A nanobody against a DUF3850 protein

The starting design is a 119-residue nanobody that sits mainly across the beta strands of its target, a DUF3850 domain-containing protein from Micromonosporaceae. Every structure and binding outcome here is computed rather than measured.

Target sequence: MSNSDLPVEVGDVIKMSETDYRYGIGALRLRVQHVGDVSIEDGIRWVQLIGAQINYDGRDGVTRHIQARLVALLRPGAVIRPVRHTRPAPPAPPAHPQPREP

Starting nanobody: QLQLVESGGGLVQPGGSLRLSCEASGSIFNIISMAWYRQAPGKQRELVAWISRSGRTFYADSVKGRFTISRDNAKNTVYLQMNSLRPEDTAIYYCAAAVSRNGRFYYHWGKGTPVTVSS

Co-folded model of the target and the binder:
Amino acid sequence: MSNSDLPVEVGDVIKMSETDYRYGIGALRLRVQHVGDVSIEDGIRWVQLIGAQINYDGRDGVTRHIQARLVALLRPGAVIRPVRHTRPAPPAPPAHPQPREP
Amino acid sequence: QLQLVESGGGLVQPGGSLRLSCEASGSIFNIISMAWYRQAPGKQRELVAWISRSGRTFYADSVKGRFTISRDNAKNTVYLQMNSLRPEDTAIYYCAAAVSRNGRFYYHWGKGTPVTVSS
């Protein structure tokens, strides 16, 4: 899976439970600043991410590097994409829809 | 067992340059990425620069344009070229490696190399 096919992009906020990422204590909200490589470890696909941890008060905190389980990123509600009022609604080509997301 | 050996730290004047090196050696681990972190007295350790196995890089905003991370894949060595150094870059710099073994991820840390930027 190439980076262009991943369910996450720079600017997204992700929500991970403690078991969905490596390593930390408790649930994590991260504003993605960089999408790194995909690794496969013992049959499990992991996505490297770097981003600002979103603190309890909603403000961006320290920059962290994590490994996120790919299946967790595919879960409904795990990836929150910012609203963009000035951009076209579909990111896919408008004349030919493509089923690209796993 | 994986070991990270850092070198290149020292005392330098503002505007000067240093090159840090970190060699990863030891047990067979799948090295996923390598990075430099720093910690100034009384502050939290922060990510400075990061490089993936494929060569993708990330830099903290405070060092962009001044620092360059690079990697010698054959030697499992990572470098940090630090140019235009400022007093606020004063810190202990730590090499870190994200590795995997048997489906588990580990972070390994070097002992750190001090960098002082002062006139």
């Amino acid at each position: 899976m190439s980076n262009s096919d991943l369910p996450v992009e720079v600017g997204d906020v992700i929500k991970m439970s403690e078991t969905d990422y490596r390593y930390g204590i408790g649930a994590l909200r991260l504003r993605v600043q960089h999408v790194g490589d995909v690794s496969i470890e013992d049959g499990i696909r992991w996505v490297q991410l770097i981003g600002a941890q979103i603190n309890y008060d909603g403000r961006d905190g320290v920059t962290r590097h994590i490994q996120a389980r790919l299946v967790a990123l595919l879960r409904p509600g795990a990836v929150i994409r910012p609203v963009r009022h000035t951009r076209p609604a579909p990111p896919a080509p408008p004349a030919h829809p493509q089923p690209r997301e796993p | 067992q994986l070991q990270l050996v850092e070198s290149g730290g020292g005392l330098v004047q503002p505007g000067g340059s240093l090159r840090l090196s970190c060699e990863a050696s030891g047990s067979i681990f799948n090295i996923i990425s390598m990075a430099w972190y720093r910690q100034a007295p009384g502050k939290q350790r922060e990510l400075v620069a990061w490089i993936s196995r494929s060569g993708r890089t990330f830099y903290a905003d405070s060092v962009k344009g001044r620092f360059t991370i690079s990697r010698d894949n054959a030697k499992n060595t990572v470098y940090l070229q630090m140019n235009s150094l400022r007093p606020e870059d004063t810190a202990i710099y730590y090499c870190a490696a994200a590795v995997s073994r048997n489906g588990r991820f580990y972070y390994h840390w070097g002992k750190g190399t001090p960098v002082t930027v002062s006139s």

Numbering runs sequentially along each chain, without an antibody scheme. From the nanobody's CDR2, Trp50 and Phe58 lie against target His34 and Ile50, while Ser52, Ser54 and Arg56 gather around target Asp37. Framework Leu47 also meets target Ile50, and Ile32 of CDR1 rests on target Gln48. CDR3 reaches the target through Ser100, Phe105 and Tyr107. This design is the current lead until a variant outranks it.

Is the Tyr107His variant predicted to bind more strongly? No, it appears to bind far more weakly. Tyrosine hydrogen-bonds to target His65, whereas the variant has no reliable placement on the target. The shorter histidine may be unable to make that bond.

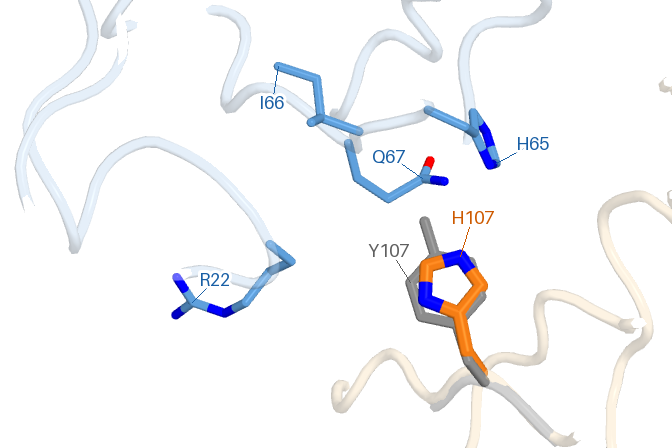
Tyr107His, with the old side chain gray, the new one orange, and target Arg22, His65, Ile66 and Gln67 blue. The close-ups each come from a single predicted structure, whose polar contacts are dashed; the text counts only contacts that most of the models share.

Is Phe58Leu expected to be a stronger binder? No, a much weaker one. Phenylalanine covers target His34, Ile50 and Thr63, and with leucine no dependable complex emerges. Leucine is also hydrophobic, which suggests that the flat ring matters.

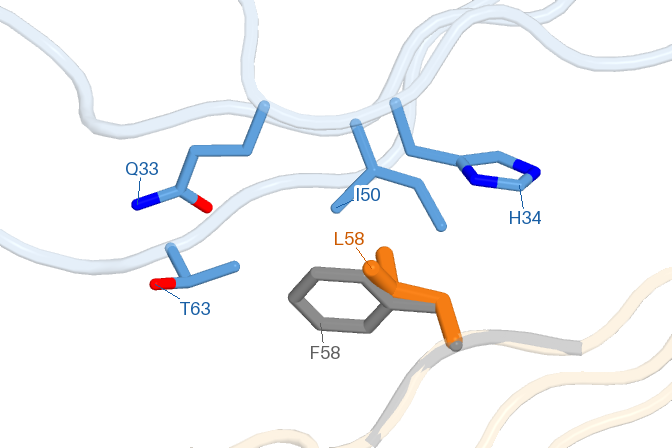
Phe58Leu beside target Gln33, His34, Ile50 and Thr63.

How should Tyr107Gln rank against the current lead in predicted binding? Far below it. Glutamine could in principle replace the hydrogen bond to target His65, but the binding mode becomes uncertain. In this design, a flexible amide seems a poor substitute for tyrosine.

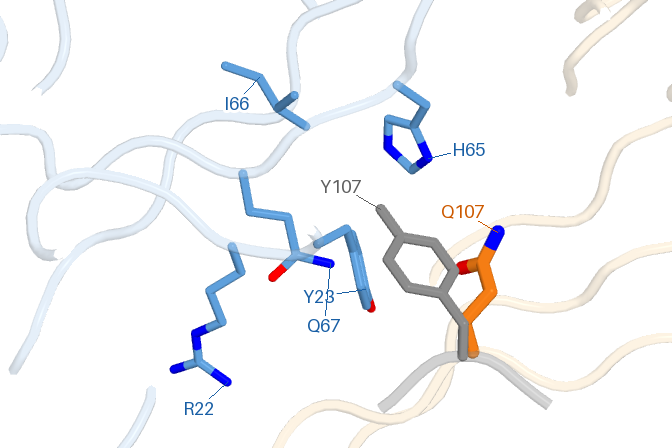
Tyr107Gln with target Arg22, Tyr23, His65, Ile66 and Gln67.

Is Trp50Arg predicted to bind more tightly? No, far more weakly. Tryptophan spans target His34, Gln48, Ile50 and His65, and the arginine variant finds no convincing position. Replacing a broad ring with a charged chain probably sacrifices packing at the heart of the interface.

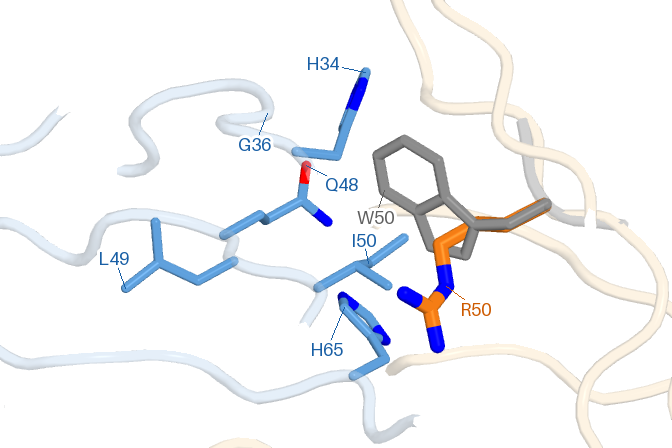
Trp50Arg among target His34, Gly36, Gln48, Leu49, Ile50 and His65.

Is Arg56Ser a stronger binder in the model? Yes, stronger, and it becomes the current lead. Arginine lies against target Asn3 and forms a salt bridge with Asp37; serine gives up both and hydrogen-bonds to target His34. A short polar side chain may fit better here, with less flexibility to lose on binding.

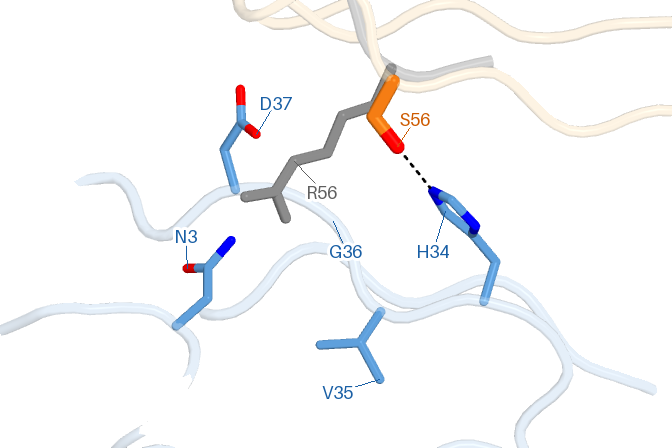
Arg56Ser near target Asn3, His34 and Asp37.

Where does Phe58His rank in predicted binding? Far below the current lead. Phenylalanine now touches target Gln33 as well as His34, Ile50 and Thr63, while histidine leaves the complex unresolved. Its smaller, more polar ring probably suits Ile50 poorly.

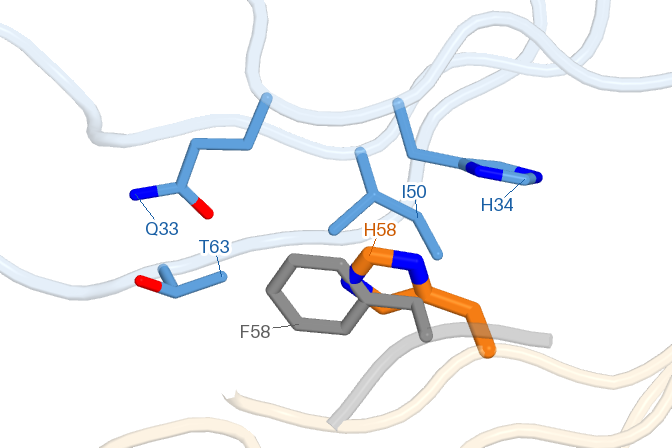
Phe58His beside target Gln33, His34, Ile50 and Thr63.

Is Ser52Ile predicted to bind more strongly? No, much more weakly. Serine hydrogen-bonds to target Asp37, and the variant cannot be placed with confidence. Isoleucine has no hydroxyl to offer and may crowd the carboxylate.

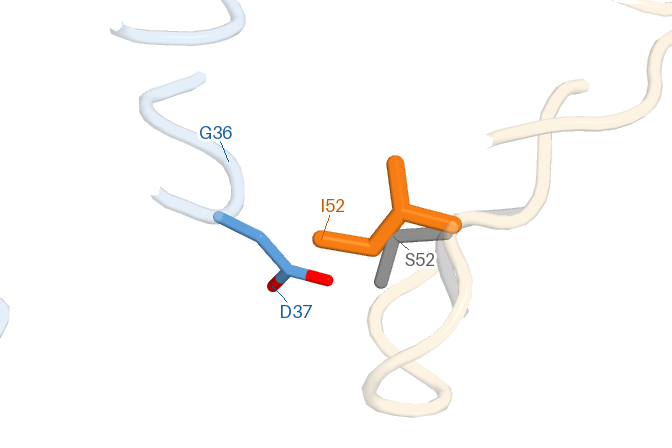
Ser52Ile with target Gly36 and Asp37.

Is Phe29Ser, in CDR1, expected to be a stronger binder? Yes, and it joins Arg56Ser in the current lead. Neither residue keeps a steady contact with the target, so the effect seems indirect, perhaps through loop shape. Elsewhere, nanobody Ile32 gains packing against target Gln67, while nanobody Ser33 and Ser100 gain hydrogen bonds to target Gln48 and Arg22, respectively. Target Glu41 loses a hydrogen bond from nanobody Asn30 and packing from Ser100 and Phe105.

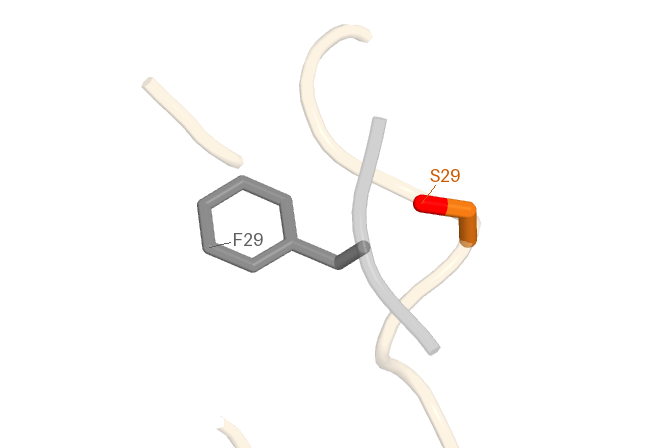
Phe29Ser, with no target residue close enough to draw.

How does Phe105Glu rank in computed binding? Far below the current lead. The ring nestles against target Arg22, Tyr23, His65 and Gln67, and glutamate yields no trustworthy arrangement. A possible charge pair with Arg22 apparently cannot replace that broad packing.

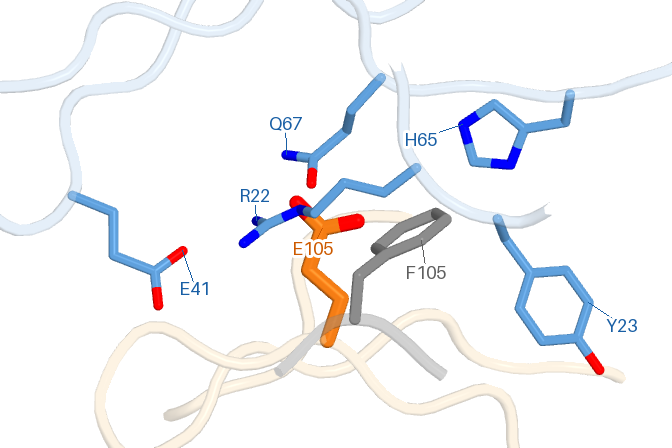
Phe105Glu among target Arg22, Tyr23, Glu41, His65 and Gln67.

Is Ser52Gly predicted to tighten binding? No, it appears to weaken it greatly. The hydroxyl that bonds to target Asp37 is gone, and the docking becomes uncertain. Since both larger and smaller replacements fare badly, that hydroxyl is probably what counts.

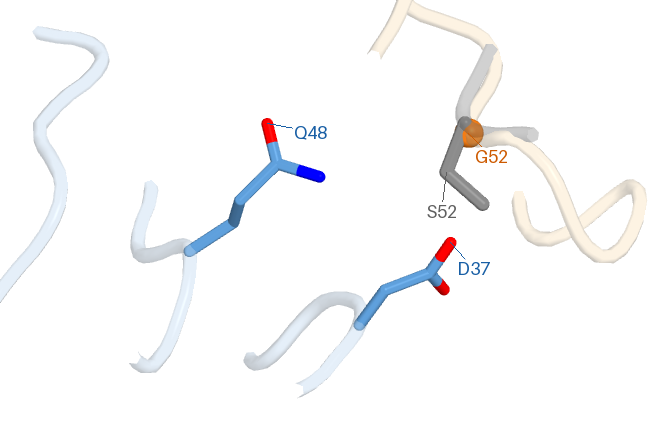
Ser52Gly with target Asp37 and Gln48.

Is Ser33His a stronger binder in the model? No, a far weaker one. This CDR1 serine hydrogen-bonds to target Gln48, and with histidine no clear binding mode remains. The ring may be too bulky for so close an approach.

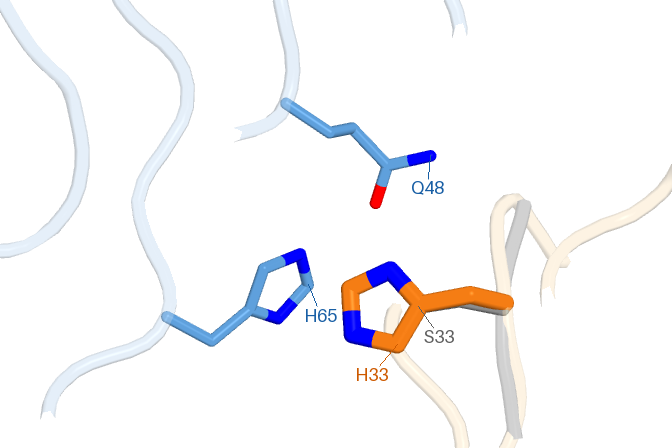
Ser33His near target Gln48 and His65.

Where should Tyr107Leu stand in predicted binding? Far below the current lead. Tyrosine now both leans on target His65 and hydrogen-bonds to it, whereas the leucine variant has no settled position. Hydrophobic bulk alone seems insufficient in this design.

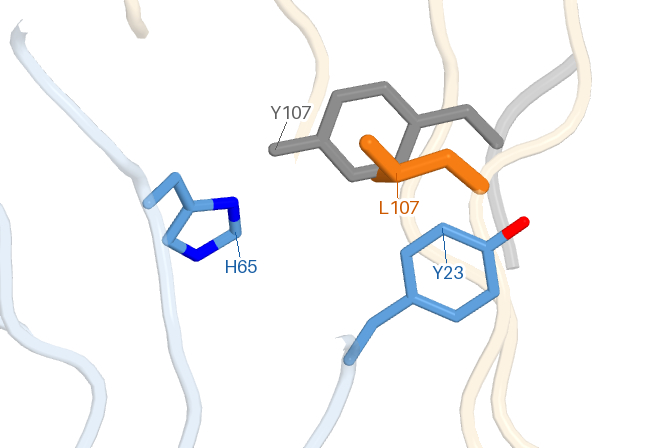
Tyr107Leu beside target Tyr23 and His65.

Is Ser56Ile predicted to bind more strongly? No, far more weakly. Isoleucine's side chain cannot keep serine's hydrogen bond to target His34, and no reliable complex appears. A branched hydrocarbon probably fits this polar spot poorly.

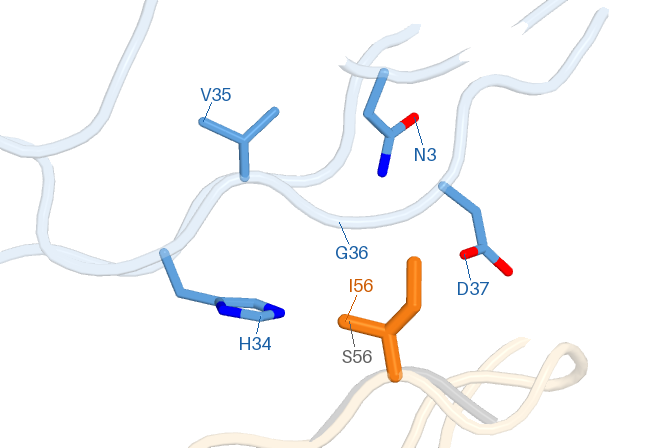
Ser56Ile near target Asn3, His34 and Asp37.

Is Phe58Tyr expected to be a stronger binder? No, a much weaker one. With just one added hydroxyl, the packing against target Gln33, His34, Ile50 and Thr63 gives way to an uncertain placement. The site may lack room or a partner for that group.

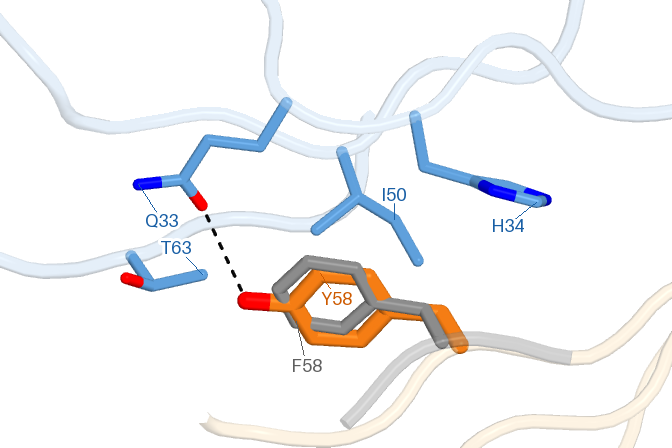
Phe58Tyr beside target Gln33, His34, Ile50 and Thr63.

How does Tyr107Phe rank in modelled binding? Far below the current lead. The ring stays, but the hydroxyl available to bond with target His65 goes, and the complex is poorly defined. This design seems to depend on the polar tip.

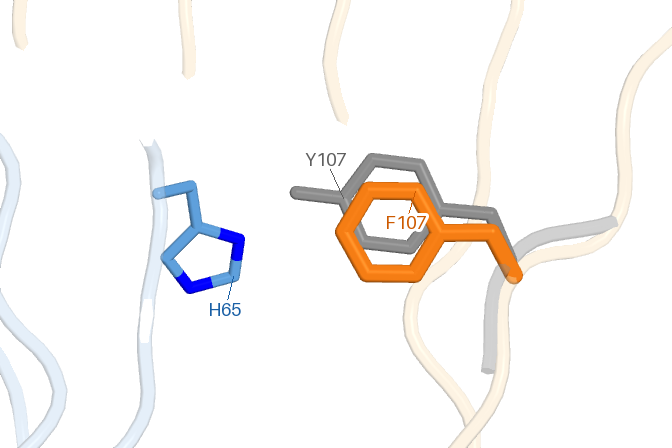
Tyr107Phe with target His65.

Is Thr57Ile, in CDR2, predicted to bind more strongly? Yes, it appears to, and it enters the current lead alongside Arg56Ser and Phe29Ser. Both residues only graze target His34, so direct contact does not explain the gain. Elsewhere, nanobody Ile32 adds a backbone hydrogen bond to target Gln48, which may reflect a subtle change in seating.

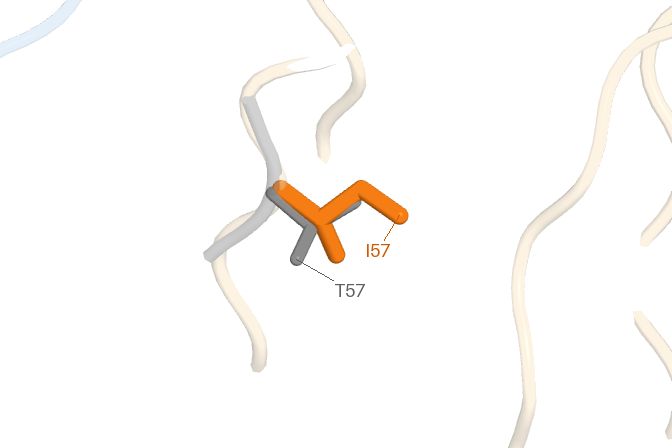
Thr57Ile, with no target residue close enough to draw.

Is Tyr107Gln, made on this lead, expected to be a stronger binder? No, it is predicted to bind about as well, and tyrosine stays. Glutamine merely brushes target His65, giving up the hydrogen bond and packing. Nanobody Trp50 gains contact with target Gly36, while nanobody Ile32 loses its backbone bond to target Gln48. The same mutation is very costly in the starting design, so the three retained mutations together may lessen the reliance on Tyr107.

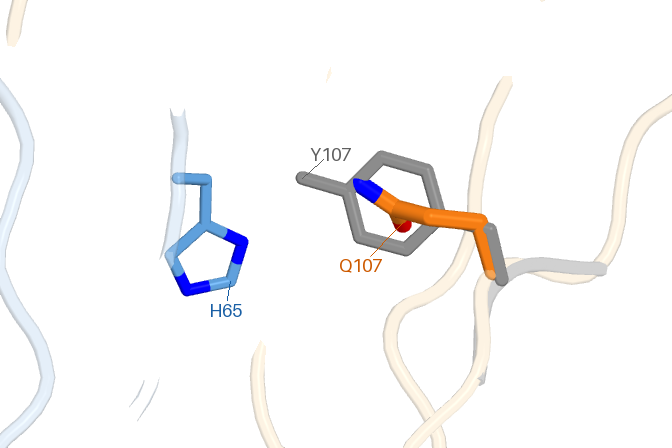
Tyr107Gln with target His65.

The best design overall carries Phe29Ser, Arg56Ser and Thr57Ile. It ranks far above the start in predicted binding, with a confidently modelled interface.

Final nanobody: QLQLVESGGGLVQPGGSLRLSCEASGSISNIISMAWYRQAPGKQRELVAWISRSGSIFYADSVKGRFTISRDNAKNTVYLQMNSLRPEDTAIYYCAAAVSRNGRFYYHWGKGTPVTVSS

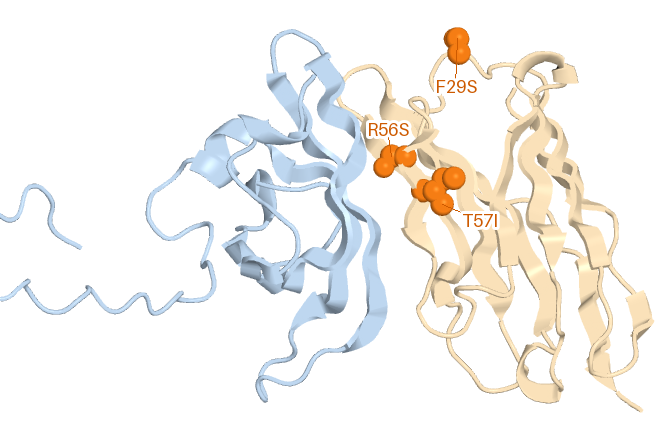
The whole final complex, with the target pale blue, the nanobody pale orange, and the side chains that differ from the start as orange spheres.

What, then, does this target want from a binder? The predictions favor broad aromatic packing: nanobody Trp50 and Phe58 over target His34 and Ile50, and nanobody Phe105 against target Arg22, Tyr23, His65 and Gln67. Around these they favor small hydrogen-bonding side chains, with serines at 33, 52 and 56 meeting target Gln48, Asp37 and His34, respectively. Serine at 29 and isoleucine at 57 seem to help indirectly. Tyrosine is the safest choice at 107, facing target His65, although glutamine is comparable in the final design.

The predictions disfavor charged replacements for the rings at 50 and 105, bulky replacements for the serines at 33, 52 and 56, and loss of the hydroxyl at 52. At 58, even close relatives of phenylalanine are predicted to bind far more weakly.